Changing a minibinder against 7,8-dihydroneopterin aldolase

The target is 7,8-dihydroneopterin aldolase, an enzyme of folate synthesis, from a Chloroflexota bacterium. The site on it spans a helix, strands and loops. All structures and binding effects described here come from computation, not experiment.

Target sequence: MIESSSAHGADRLVIRGLELRCVVGVEDWERRMAQRLVVDVEVRGDFSTAADSDDFREALDYRAPCVQAAEIAAQGEYRLVETLADRIAGAVLRLSDRVEEVSVSVFKPLALAGFGKAEVRVEVVRGR

Starting binder, 64 residues: GYEDIIEKVLAMPQDDPEASVKQLVKEGVTFEELSEAMNEAEDSDTILILKNRVEVYDKLEKEQ

Computed backbone of the complex, before any changes:
């Protein structure tokens, strides 16, 4: 009998609406101010050990991705939203071996000013 | 607060952005305060106006 070696990594921890302030963009005025950004973070993994044990020590700390994202945004300056999203995803991926994949979505409210209510989100996905 | 700055900007004539920014400077509105108002605005038309004023403010400071 051949057992499947696939890990069950379909469980998700979803953080939506994280407000950050970050210097991001290439224009002169963008280099002078931190813009308000709205960040969603999705962590994919297998939470069955935490669920089976009901032990908080087996769970991923919900706050840790928020702390990482806030520090990266506040302590850095970036030209591209993609760069910020990549840095956040990498930091969150490194929080625990139980994290199999991270999706970081960044909404930059000022990016499409002049195009009505158009919105842009940049999503970065990082695994392993 | 930023609500007062938004009201000031919207109440000014919209056809001469440089004159409007010079008036904001005269009234003591800083680039940082104008920038915060832009960050907090929710209406897309208001955001566009504020963005223009932030851009003009930056240009005027660099020319002096």
């Amino acid at each position: 009998m051949i057992e499947s070696s696939s890990a069950h990594g379909a469980d998700r921890l979803v953080i939506r609406g994280l407000e950050l302030r970050c210097v991001v963009g290439v224009e002169d005025w963008e280099r002078r101010m931190a813009q308000r950004l709205v960040v969603d973070v999705e962590v994919r993994g297998d939470f069955s050990t935490a669920a089976d044990s009901d032990d908080f020590r087996e769970a991923l700390d919900y706050r840790a991705p928020c702390v990482q994202a806030a520090e990266i945004a506040a302590q850095g300056e970036y030209r591209l939203v993609e760069t910020l999203a990549d840095r956040i995803a990498g930091a969150v991926l490194r929080l625990s071996d139980r994290v199999e994949e991270v999706s970081v979505s960044v909404f930059k409210p000022l990016a499409l000013a002049g195009f009505g209510k158009a919105e842009v989100r940049v999503e970065v996905v990082r695994g392993r | 607060g930023y609500e007062d700055i938004i009201e000031k900007v919207l109440a000014m004539p919209q056809d001469d952005p440089e004159a409007s920014v010079k008036q904001l400077v005269k009234e003591g509105v800083t680039f940082e305060e104008l920038s915060e108002a832009m960050n907090e605005a929710e209406d897309s038309d208001t955001i566009l106006i504020l963005k223009n004023r932030v851009e003009v403010y930056d240009k005027l400071e660099k020319e002096q």

The target's helix presents D28, W29 and R32, its strands R21, Q35 and R36, and its loops M33, A34 and much of the stretch from P109 to K117. The binder meets them with its third helix, including positions 31 to 40, and its fourth, including positions 44 to 62. Each change is made to the running best, initially the starting binder.

The first trial is F31Y, and its predicted affinity is lower than that of the starting binder. Tyrosine lies against target R32 as phenylalanine does, and binder S44 gains a hydrogen bond to the backbone of target G116. These contacts do not explain the decline.

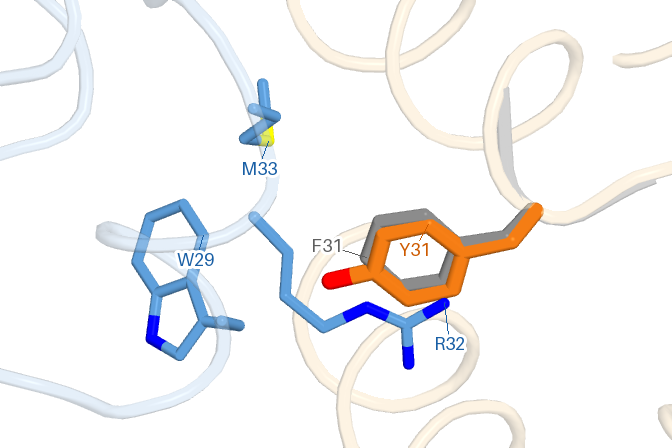
F31Y near target W29, R32 and M33, with the old side chain gray, the new one orange and target residues blue. These views use one predicted model apiece and draw its polar contacts as dashes; a bond that most other predictions lack is treated as absent in the text.

For E36I/E61P, predicted binding is much lower. The two binder glutamates form salt bridges with target R21 and R32, respectively, whereas the variant cannot be placed reliably on the target. Both charges are gone and proline tends to disrupt a helix, so either change could be responsible.

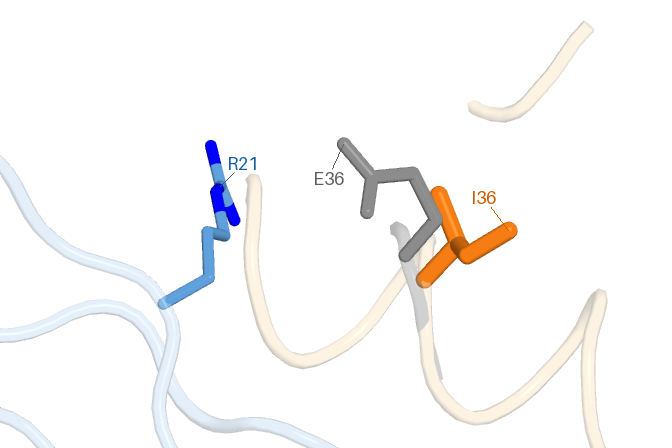
E36I beside target R21.

After E36K/E55Q, the modelled interface is less stable. Lysine at binder position 36 replaces the salt bridge to target R21 with no lasting contact, as might be expected of two positive groups. Binder Q55 still rests on target W29 but lacks the glutamate's hydrogen bond. The two effects cannot be separated here.

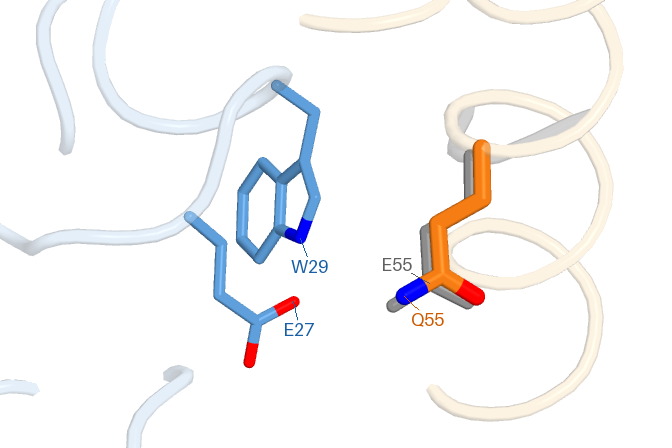
E55Q beside target E27 and W29.

Predicted binding by the L48G/E55Q variant far surpasses that of the running best. Binder L48 packs against target A113 and G114, which glycine only grazes, and Q55 again touches target W29 without a hydrogen bond. New contacts join binder F31 to target W29, binder N39 to target R21 and binder S44 to target K117. Removing the leucine may let the helices settle closer, although neither change is tested alone. Both are carried forward.

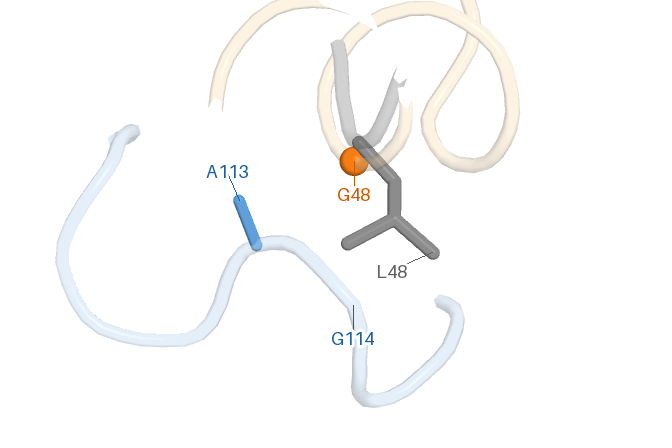
L48G beside target A113 and G114.

Adding I47L should make binding tighter, by prediction. The binder's isoleucine brushes target L110 and A113, and leucine also reaches P109, just as lightly. The backbone of binder A41 gains a hydrogen bond to target R36. Leucine suits a helix better and may sit more easily beside this nonpolar loop. The change is kept.

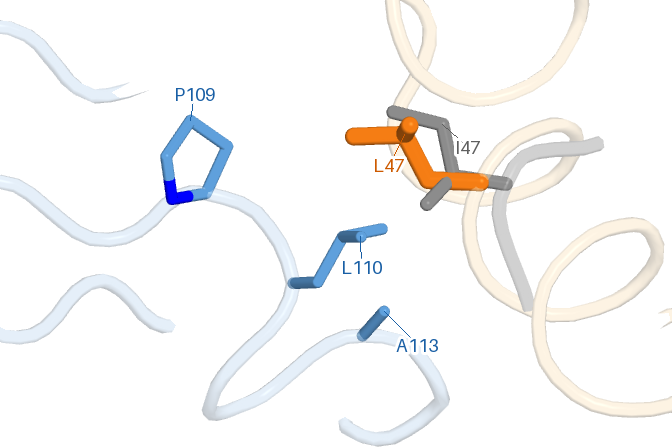
I47L beside target P109, L110 and A113.

With F31L, computed affinity is far lower than that of the running best. Leucine trades the ring's contacts with target W29 and R32 for one with target M33, which binder S35 and M38 cease to touch. A flat ring probably fits against tryptophan and arginine in a way that a branched side chain cannot.

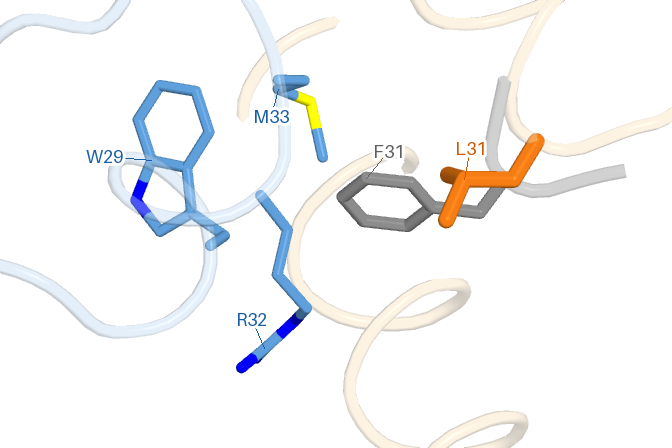
F31L near target W29, R32 and M33.

For S35G, predicted binding is about steady. Binder S35 packs against target M33, while glycine hardly reaches it, and binder L47 moves against target L110. The serine's contact seems dispensable, but the running best stays unchanged.

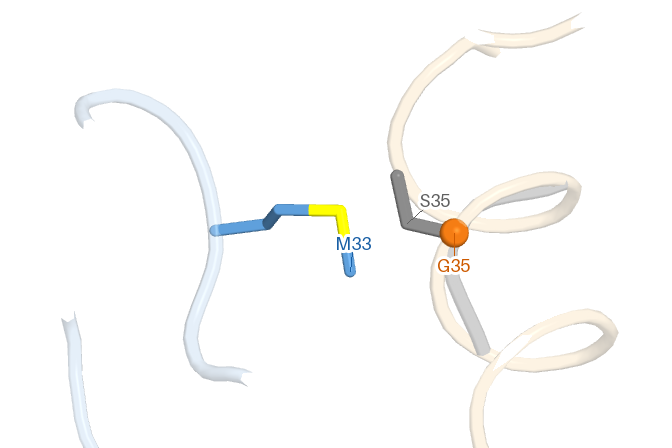
S35G beside target M33.

The interface after E36F/L47R is predicted to be less stable. Binder F36 only skims target R21, giving up the salt bridge. Binder R47 packs against target P109 and L110 but brings a positive charge near target R36, which loses its hydrogen bond to binder A41. Either change could be a poor electrostatic match for these arginines.

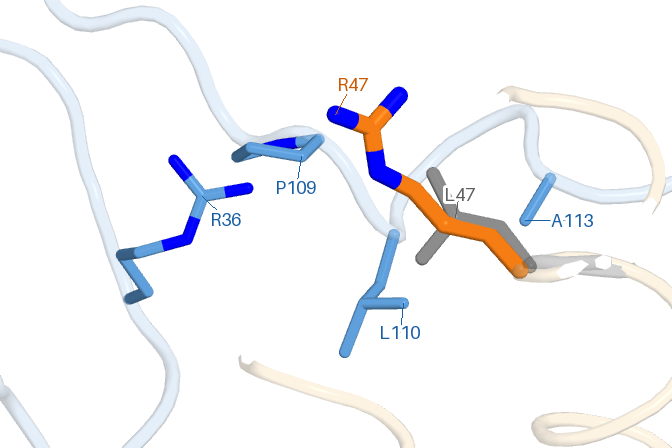
L47R near target R36, P109, L110 and A113.

Modelled binding by the V54Y variant falls far behind that of the running best. Tyrosine keeps the valine's contact with target W29 and adds target M33. However, binder F31 loses target W29, binder S44 loses target K117 and binder K51 loses target A113. Despite some gains elsewhere, the larger ring appears to displace useful neighbors.

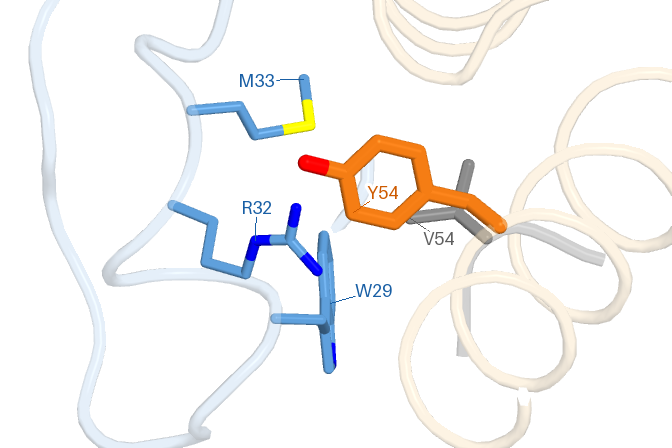
V54Y near target W29, R32 and M33.

Adding M38A/D58H is expected to weaken binding. Binder M38 touches target W29, M33 and L110, of which alanine retains only L110. Histidine at binder position 58 packs against target D28, W29 and R32, but replaces the aspartate's salt bridge to R32 with a hydrogen bond. Binder K51 also loses target W29. This trial alone cannot apportion the loss.

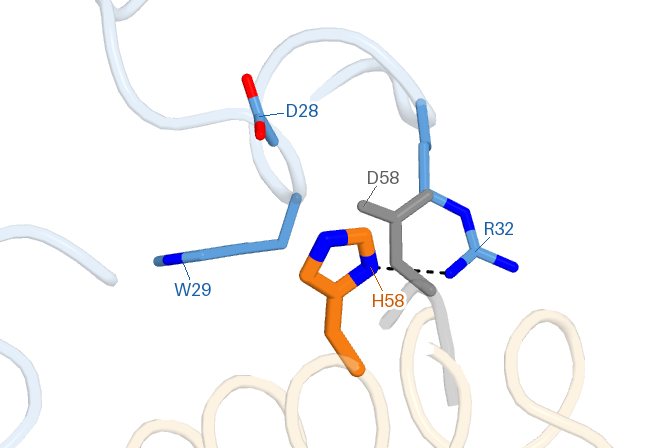
D58H beside target D28, W29 and R32.

With M38A alone, predicted affinity is higher than that of the running best. Alanine again touches only target L110, and binder K51 now packs there too, although binder A41 loses its hydrogen bond to target R36. A small side chain may relieve crowding, so fewer contacts need not mean a poorer fit. The change is kept, and the comparison points to D58H as the liability in the preceding trial.

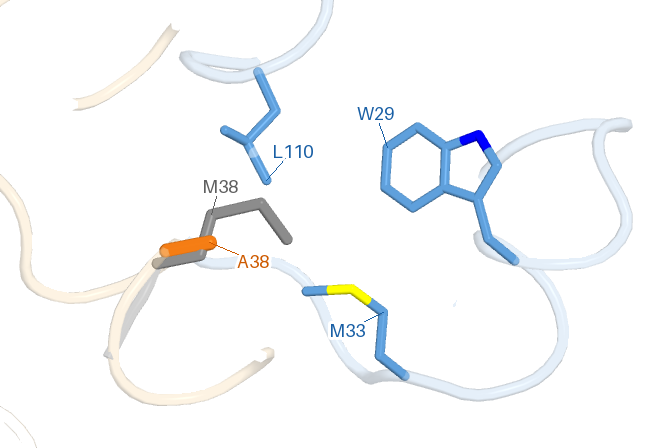
M38A near target W29, M33 and L110.

For F31A, computed binding is much lower. Alanine keeps no lasting hold on the target where the ring touches W29 and R32, and binder E61 loses its salt bridge to target R32. The ring may help position that arginine for its charged partners.

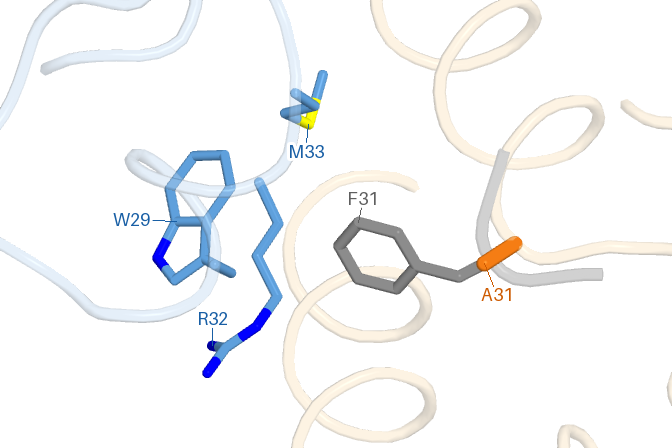
F31A near target W29, R32 and M33.

After A38R/S44D, the predicted interface is far less stable. Binder A38 lies against target L110 and binder S44 against target K117, but the variant has no dependable bound arrangement. Aspartate might seem a good partner for lysine, while arginine puts bulk and charge into a nonpolar spot. The effect of each alone is unknown.

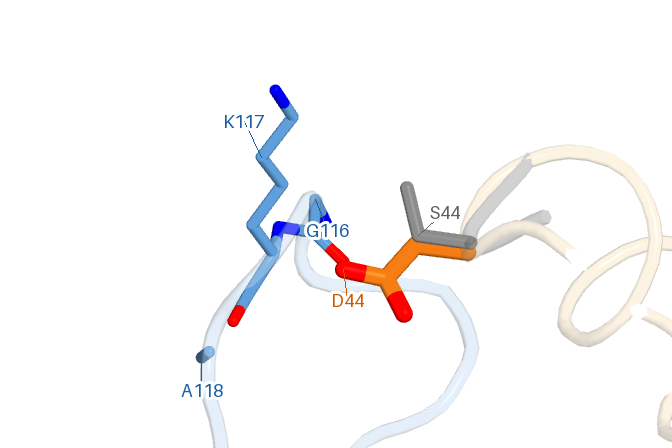
S44D near target G116, K117 and A118, with the variant overlaid on the earlier design's pose.

Predicted binding by the D58W variant trails that of the running best by a wide margin. Tryptophan covers target D28, W29 and R32 but cannot form the aspartate's salt bridge to R32. Binder E32 pairs with that arginine instead, and binder K62 stops packing against target D28. Together with the histidine result, this suggests that a small acid suits position 58, even with the like-charged target D28 nearby.

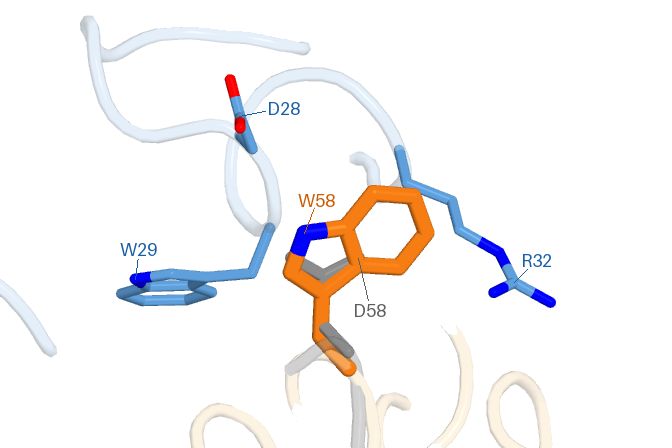
D58W beside target D28, W29 and R32.

Adding F31N/E61K is predicted to make binding much weaker. No trustworthy complex emerges, so the new contacts are unknown. The pair removes both the ring against target W29 and R32 and a salt bridge to R32, substituting a charge that could repel it. Either loss might be enough.

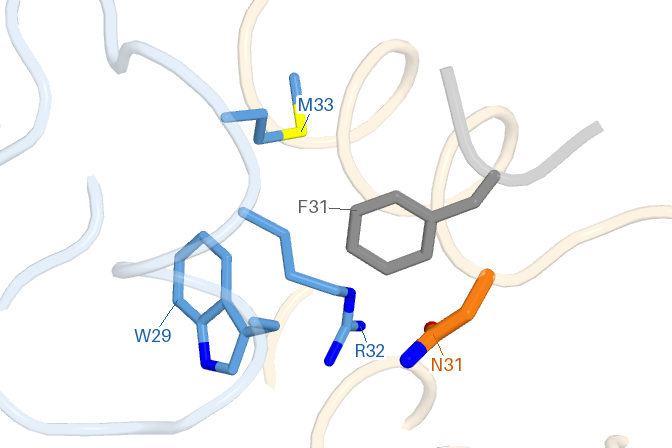
F31N near target W29, R32 and M33.

With N39S, modelled affinity is far lower than that of the running best. Binder N39 packs against target R21, Q35 and R36 and hydrogen-bonds to the backbone of target A34 and R36. Serine keeps the hydrogen bonds with R36 but loses the A34 bond and the packing, and binder E36 loses its salt bridge to target R21. Asparagine's longer amide probably anchors this region by reaching both backbone sites.

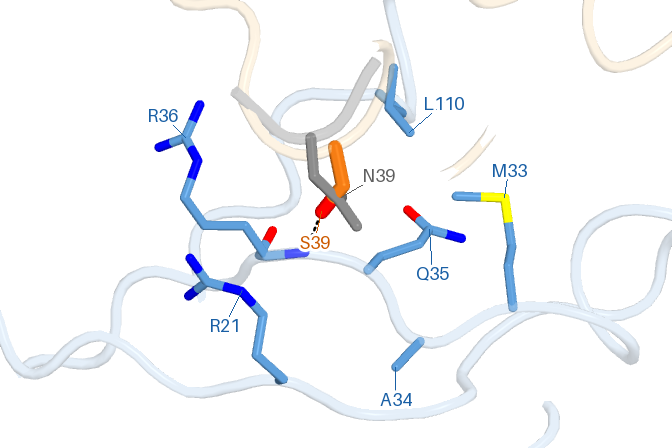
N39S near target R21, M33, A34, Q35, R36 and L110.

The best design overall carries M38A/I47L/L48G/E55Q. It is predicted to bind far better than the starting binder, and its interface is modelled with confidence.

Final sequence: GYEDIIEKVLAMPQDDPEASVKQLVKEGVTFEELSEAANEAEDSDTLGILKNRVQVYDKLEKEQ

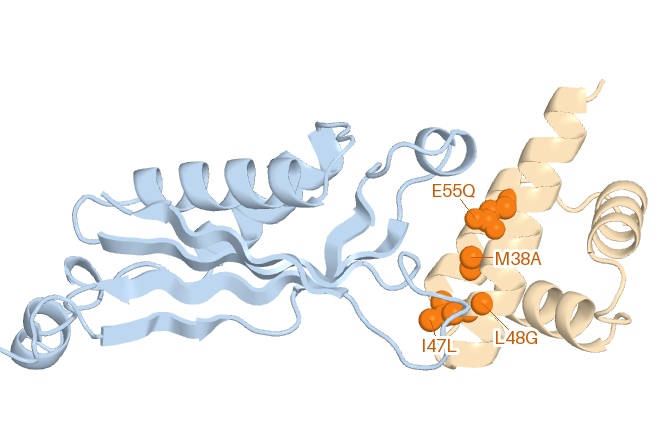
The final complex, with the target pale blue, the binder pale orange and side chains that differ from the start as orange spheres.

The predictions favor a binder that surrounds target W29 with F31, K51, a compact V54, Q55 and D58, and that reaches the backbone of target A34 and R36 with N39. Phenylalanine at position 31 outperforms tyrosine, leucine and alanine. The favored design also matches the target's charges: binder D58 and E61 pair with target R32, binder E36 and E40 with target R21, and binder K62 with target D28. Among these, the evidence is most direct for D58.

Along the target's L110 loop, the predictions favor alanine at binder position 38, leucine at 47 and glycine at 48, the last tested only alongside Q55. They leave room for binder K51 to hydrogen-bond to the backbone of target L110 and A111, and position 35 tolerates glycine. They disfavor large rings at 54 and 58, serine at 39 and, less certainly because the changes come in pairs, lost acids or added positive charges near the target's arginines.